# Mutations in a nanobody designed against an Actinomycetospora peptidyl-prolyl cis-trans isomerase

The target is a peptidyl-prolyl cis-trans isomerase from Actinomycetospora.

Target sequence: MAVTVENTDDLTRAPGASVTPDTLPNDLDVTDLVVGGGNEAGPRDTVQVQYQGIRVSDGGEFDSSWTRGGQPVEFPLSGVIDGFKLGISGMREGGRRVLVVPPHQGYGARGVPPVIPANAHLVFVVDLVKVN

Starting nanobody, numbered sequentially along the chain: EVQLLESGGGEVQPGGSLRLSCAASGFTIRDDIMSWYRQAPGKQREWVSTISGRTSTLYAESVKGRFTISRDNAKNTLYLQMSSLRAEDTAVYYCAKIEYQFGDREVIEPKYWGQGTLVTVKP

Predicted complex (target, then binder):
């Protein structure tokens, strides 16, 4: 599976991610598009991020902080899906990562109907704005 | 305070069309996650359609190809265009605001519902 990202290193703009059908990874796939220079996020931190979420199954954007007013969203990493916790840990403020999240590190066999189908691979592009 | 007000229901012949509206206040629907649900007499409320992001629309299989969800951000209004209506589409239709924060392990179902608008498709 290939992820194409627009505005790759312009963190003032939404990344515009899209997916090309291909082999789906069994475990979290992490790609740094921009490595930040600020504070590093740990797995127990609370972070503020911008994100775009894409369903791999149909290429549809299921959620985006960019479209909902463009403000960063707060996540305590102790309360997120495993793919987020593992994918954001080790990021530094000012960074942008692409996460390909397999179902077992996402929403599993149940999904979140009607938006996230069962056994969904998800793509997130995450900008780490601040570590609290 | 979030409020949703549905309108546009009524009686229609089989094969006919209706356009439902959901006026939103207390928040901006601009590219938010919004859904339509319906509840036929004696049945559980069922999902009909969801609009999220810029281009993402989803439909229940029973309405795919006949219903179209859309929104007008300038009017802060969600729409459901219904065509080729059948007796089985008879229901009270509700609009709902989805307050998911995807990434969270636990995602809460819709918190905000309108009062509904009745659609009756004659036998």

All structures and binding outcomes here are computed, and none has been measured.

## S56E+L58S+R105L

Predicted binding under S56E+L58S+R105L is impaired relative to the starting design. Before mutation, binder S56 in CDR2 hydrogen-bonds to target R55 and the target E61 backbone, and binder L58 rests against target R55. In CDR3, R105 bonds to the backbone of target G79 and V80 and forms a salt bridge with target D82. The variant cannot be placed reliably, and the three effects cannot be separated.

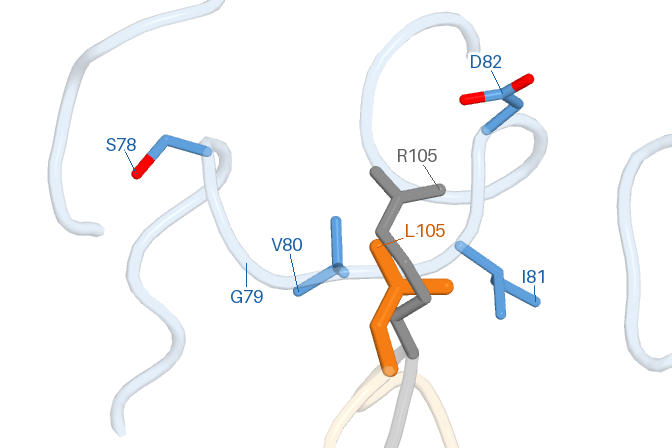
R105L near target S78 to D82, with the old side chain gray, the new one orange and target residues blue. These views use one predicted model apiece and draw its polar contacts as dashes; the text follows the consensus of the predictions, so the two can differ.

## Y100L+G103L+R105L

Modelling suggests that Y100L+G103L+R105L hinders recognition of the target. In the starting CDR3, Y100 contacts target V112, and the G103 backbone hydrogen-bonds to target I81 and Y107. Leucine may crowd this close approach, and at binder position 105 it cannot form a salt bridge. No dependable pose is available to check either idea.

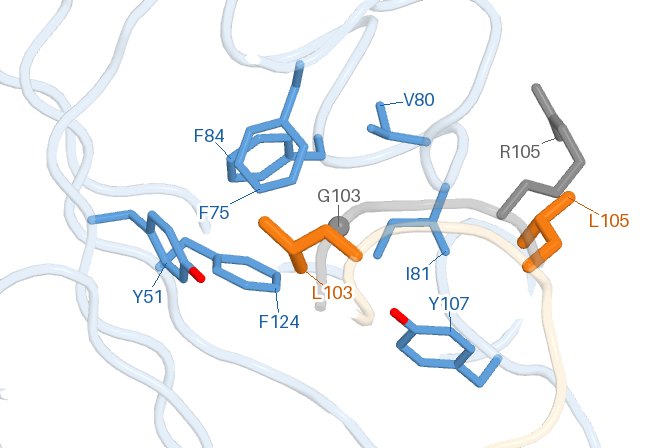
G103L and R105L with target F75, V80, I81, F84 and Y107.

## S52W

S52W versus the best design so far: weaker predicted binding. Binder S52 in CDR2 hydrogen-bonds to the backbone of target E61. Tryptophan removes the hydroxyl and adds a bulky ring, either of which could explain why the placement becomes uncertain.

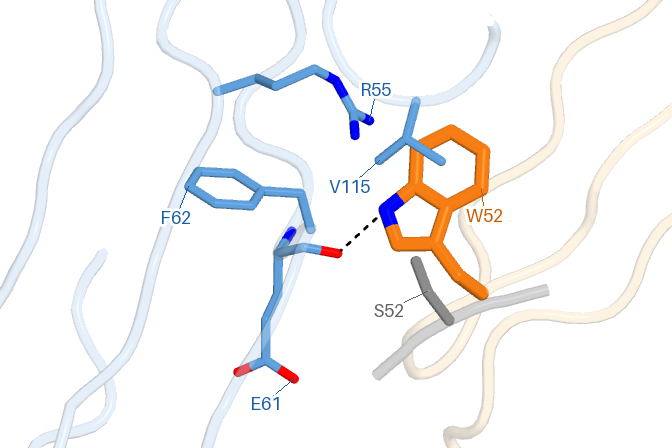
S52W with target R55, E61, F62 and V115.

## D104Q

The D104Q variant is predicted to perform on par with the best design so far and is not kept. Both residues at this CDR3 position lie against target F75 and bond through their backbone to target Y107, so the negative charge appears dispensable.

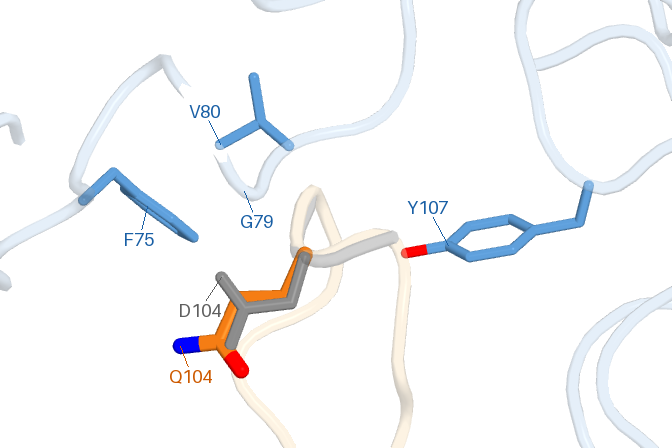
D104Q with target F75, G79, V80 and Y107.

## D32M+G53R+G103F

If we introduce D32M+G53R+G103F, we expect looser binding. Originally, binder D32 in CDR1 only grazes target R68, and binder G53 in CDR2 grazes target E61 and T67. Binder G103 is more closely engaged, making a ring there a plausible obstacle, but the variant has no reliable pose and no mutation is isolated.

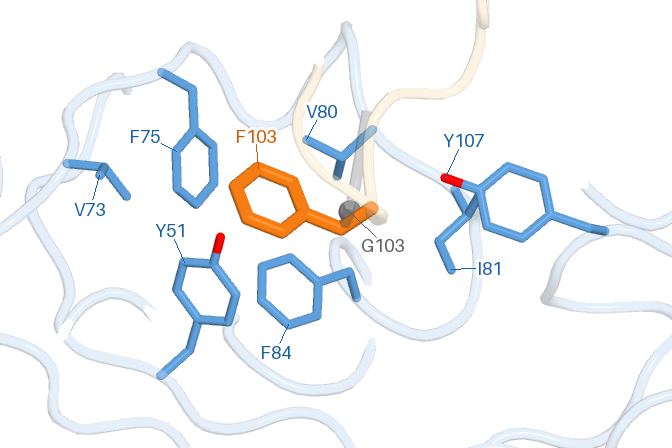
G103F with target Y51, F75, I81, F84 and Y107.

## L58V+G103T+R105T

With L58V+G103T+R105T, predicted affinity is diminished versus the best design so far. The binding geometry is unresolved. Valine may fall short of target R55, threonine at binder position 103 may strain the backbone that meets target I81, and threonine at 105 offers no charge to target D82.

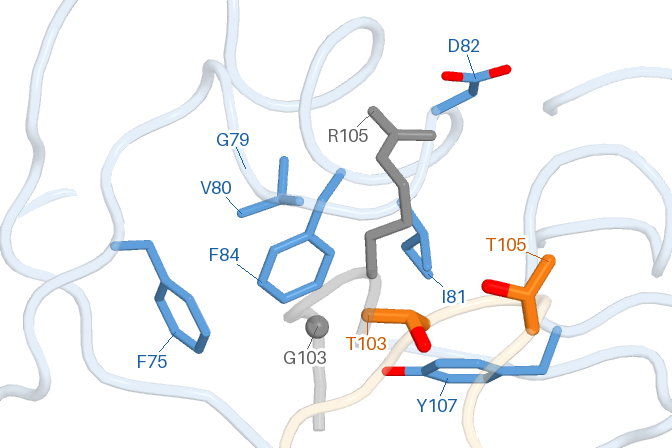
R105T and G103T laid onto the earlier pose, with target G79, V80, I81, D82 and Y107.

## D31T+S56I+R105N

Modelled binding under D31T+S56I+R105N is impaired. Binder D31 in CDR1 originally contacts target T67 and bonds to it through its own backbone. Isoleucine lacks the hydroxyl of binder S56, and asparagine lacks the reach and charge of binder R105. Lost polar contacts may contribute, although no trustworthy complex emerges.

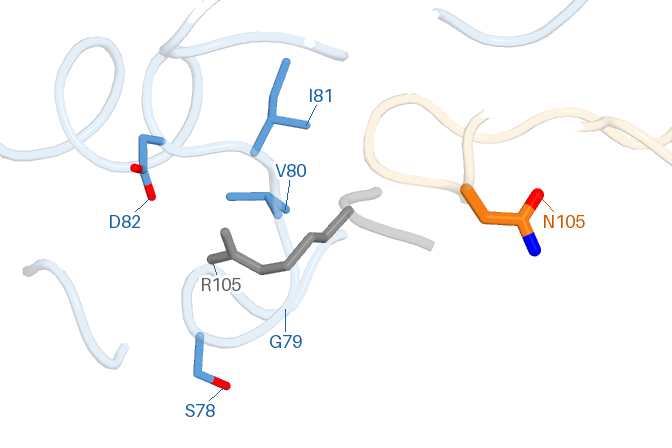
R105N laid onto the earlier pose, with target S78 to D82.

## S56N

Our model suggests that S56N hinders recognition of the target. Asparagine can form hydrogen bonds, as serine does with target R55 and E61, yet this mutation alone leaves the pose uncertain. Polarity therefore seems insufficient here, and serine's small size may matter.

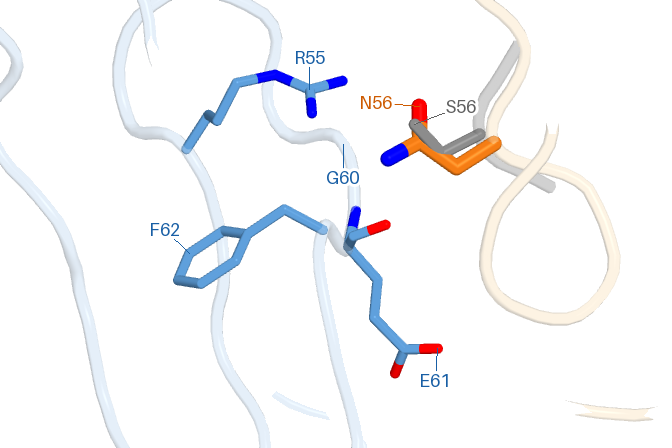
S56N laid onto the earlier pose, with target R55, G60, E61 and F62.

## L58E

Compared with the best design so far, L58E is predicted to bind more weakly. Glutamate could in principle pair with target R55, but no convincing arrangement results. Leucine's nonpolar packing against that arginine may be worth more than an opposite charge, and nearby target D58 could repel an acid.

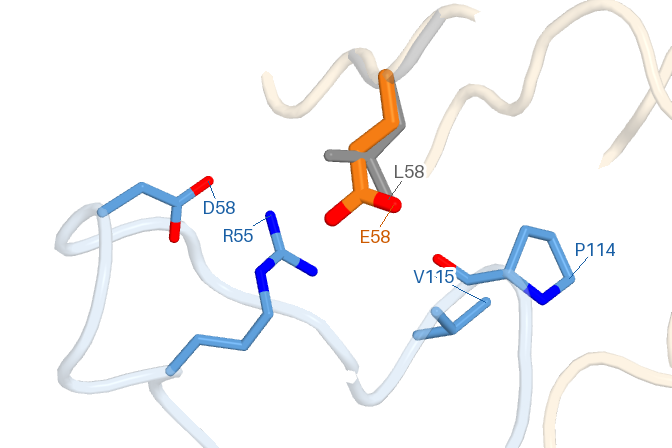
L58E laid onto the earlier pose, with target R55, D58, P114 and V115.

## L58Y+Y100R+V107A

The L58Y+Y100R+V107A variant performs worse in prediction than the best design so far. Binder Y100 and V107 originally both contact target V112, and binder V107 also meets target Y107. Adding charge and shortening a side chain probably suits this hydrophobic patch poorly, though the pose is unsettled and L58Y may also contribute.

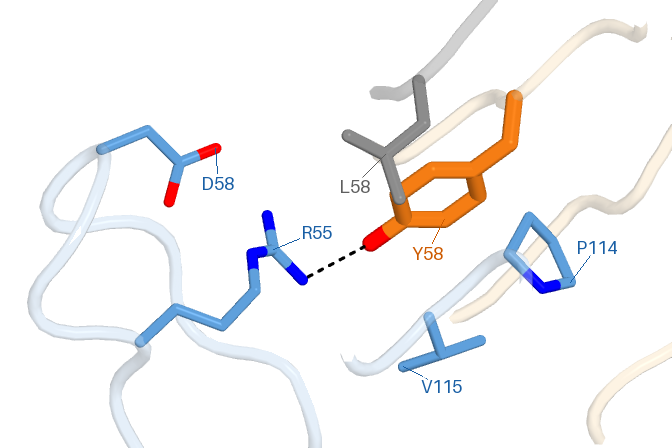
L58Y with target R55, D58, P114 and V115.

## R30Y+S56R+F102L

Introducing R30Y+S56R+F102L gives looser predicted binding. Binder R30 only brushes target T67, whereas F102 in CDR3 nestles among target F62, D63, Y107, V112, V115 and I116. Leucine may underfill this largely hydrophobic pocket. However, the sensitive binder S56 also changes, and the variant cannot be positioned with confidence.

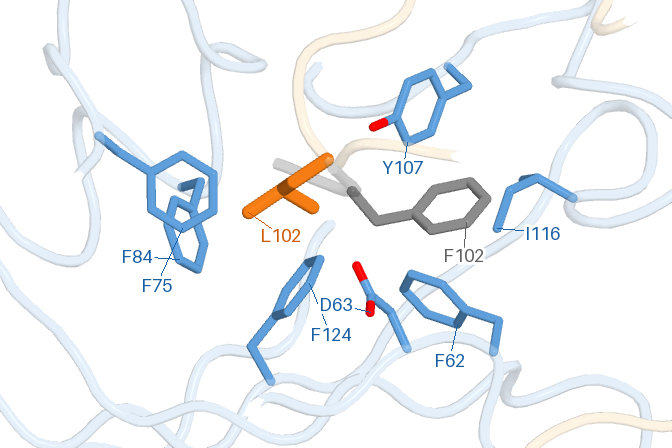
F102L with target F62, D63, Y107 and I116.

## S56K

For S56K, computed affinity is diminished, so the starting design remains the best so far. No clear binding mode replaces serine's hydrogen bonds. Lysine brings positive charge near target R55, but the acidic and neutral replacements also occur in poorer variants, which points to added size as a shared problem.

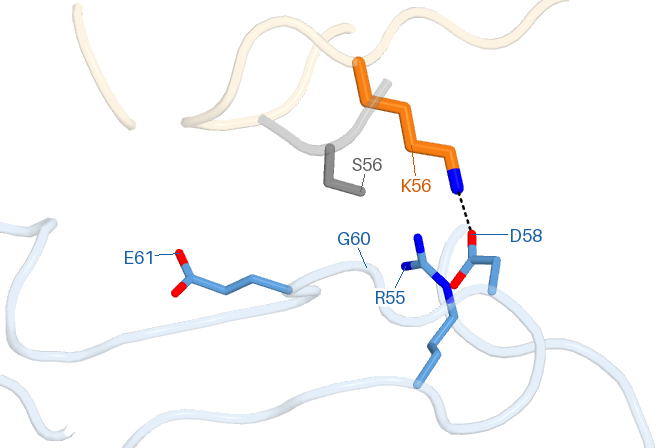
S56K with target R55, D58, G60 and E61.

## R54G+D104Y+R105K

Predicted binding under R54G+D104Y+R105K is improved, and all three mutations are carried forward. Binder Y104 retains the contacts with target F75 and Y107, adding packing against target P76 and a hydrogen bond to the target E74 backbone. A ring tipped with a hydroxyl is well suited to both roles. Binder K105 keeps the backbone bond to target G79 and lies along target G79, V80 and I81, without the salt bridge to target D82 or the bond to target V80.

Meanwhile, binder position 54 in CDR2 loses its backbone bond to target E61, and binder Q101 releases target V73, E74 and F75. The tyrosine may outweigh these losses, but it is not tested alone.

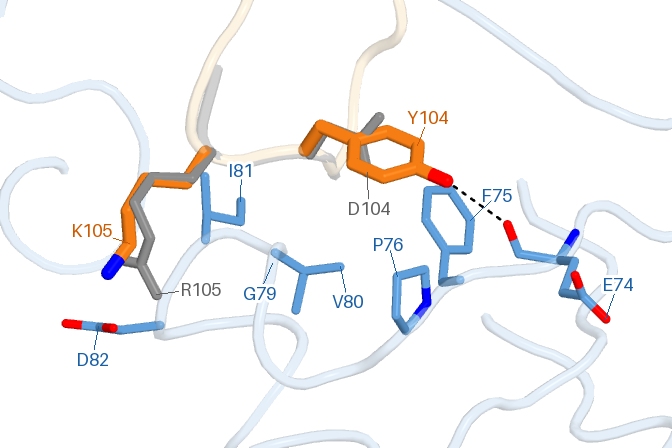
R105K and D104Y with target E74 to P76 and G79 to D82.

## D32Y

The model suggests that D32Y hinders recognition relative to the new best design, and it is not kept. Neither residue at this CDR1 position touches the target consistently. Elsewhere, binder Q101 gains contact with target R68, and binder F102 gains a backbone bond to target D63. These contacts do not explain the decline.

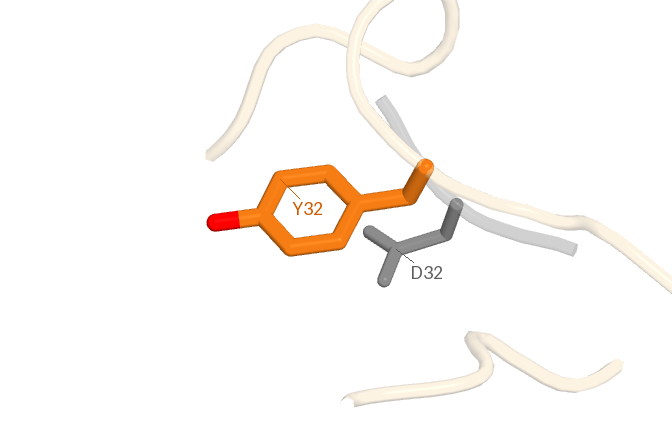
D32Y, with no target residue close enough to draw.

## G53Y+L58R+F102I

G53Y+L58R+F102I versus the best design so far: far weaker predicted binding. No credible pose is found. Tyrosine adds bulk where glycine skims target E61 and T67, while arginine puts a positive charge where leucine contacts target R55 and V115. Isoleucine removes the aromatic ring from the pocket at target F62. Any of these could contribute to the large drop.

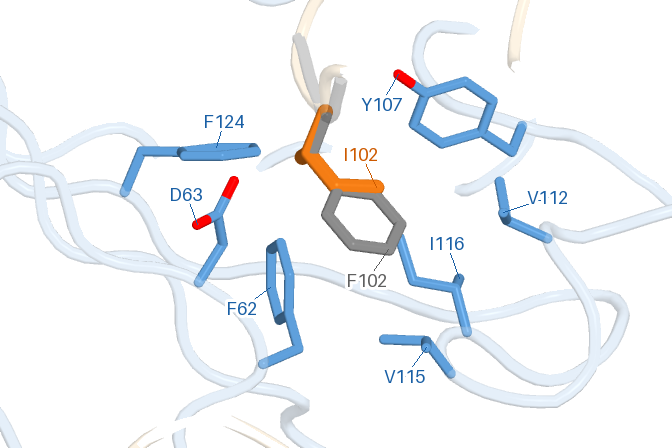
F102I with target F62, D63, Y107, V112, V115 and I116.

## P110K

The P110K variant is predicted to perform better than the best design so far and is carried forward. Neither proline nor lysine at this late CDR3 position makes a lasting target contact, so contacts do not account for the gain. Releasing proline's backbone constraint might help the loop settle.

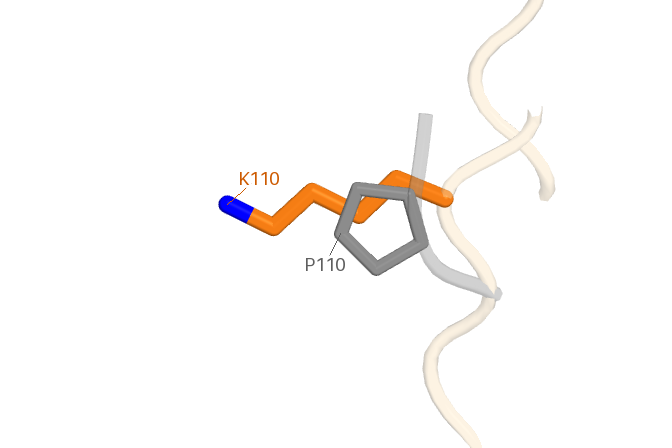
P110K, with the old binder laid onto the new pose and no target residue near enough to draw.

## I33E+G53A+Y104R

If we introduce I33E+G53A+Y104R, the prediction is looser binding, and the mutations are dropped. Binder position 33 in CDR1 exchanges a glancing contact with target F62 for packing against target V115, while position 53 still only grazes target E61. Binder R104 keeps tyrosine's contacts with target E74, F75 and Y107 but loses target P76. That loss, or an acid beside nonpolar target V115, could explain the result.

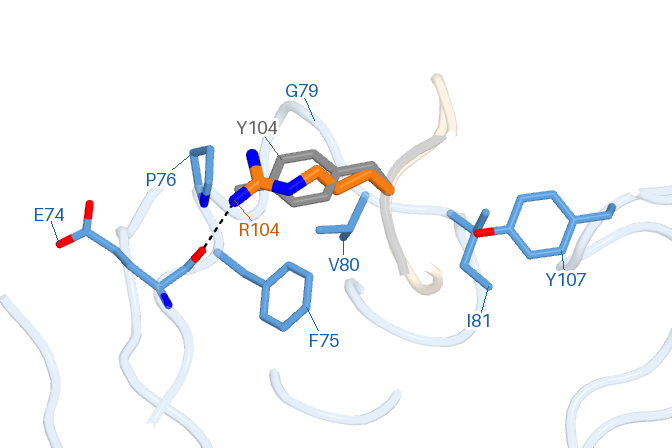
Y104R with target E74, F75, P76 and Y107.

## D31R+D32Y+T55G

With D31R+D32Y+T55G, predicted affinity is improved over the best design so far, and all three mutations are kept. Binder R31 lies against target R68, whereas aspartate met target T67, and binder S56 gains packing with target E61. Binder positions 32 and 55 make no persistent contact before or after. D32Y alone is unfavorable in the earlier background, so its effect may depend on context or be outweighed here.

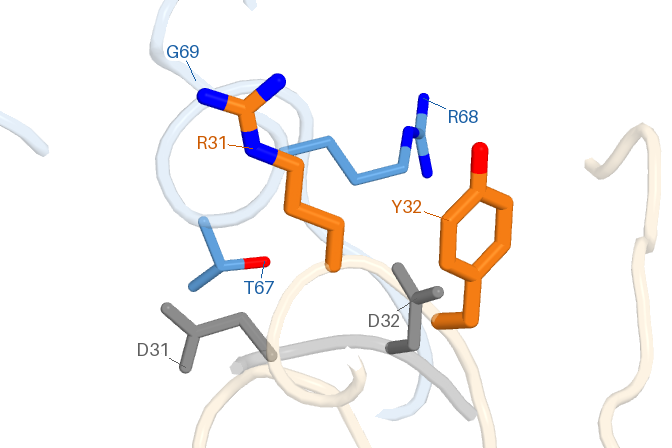
D31R and D32Y with target T67, R68 and G69, the old binder laid onto the new pose.

## D31R+D32Y+R54G+T55G+D104Y+R105K+P110K

The overall best design combines these mutations. It has a confidently modelled interface and is predicted to bind far better than the start.

Final sequence: EVQLLESGGGEVQPGGSLRLSCAASGFTIRRYIMSWYRQAPGKQREWVSTISGGGSTLYAESVKGRFTISRDNAKNTLYLQMSSLRAEDTAVYYCAKIEYQFGYKEVIEKKYWGQGTLVTVKP

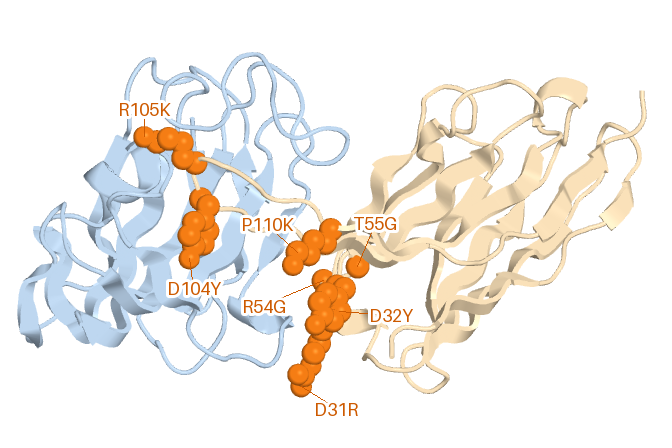
The final complex, with the target pale blue, the binder pale orange and side chains that differ from the start as orange spheres.

The predictions favor an interface carried by CDR3. Aromatic binder F102 occupies the pocket at target F62, V115 and I116, while binder Y100 and V107 offer nonpolar surface to target V112. Glycine at binder position 103 brings the backbone close to target I81. Tyrosine at 104 spans target E74 to P76, and lysine serves at 105 without a salt bridge. Support comes from small serines at binder positions 52 and 56 beside target E61, leucine at 58 against target R55, framework W47 against target P114, and binder R31 against target R68.

Single mutations argue against tryptophan at binder position 52, larger residues at 56 and an acid at 58. Replacing binder F102 with an aliphatic residue or giving G103 a side chain also appears unfavorable, although that evidence comes only from combined mutations.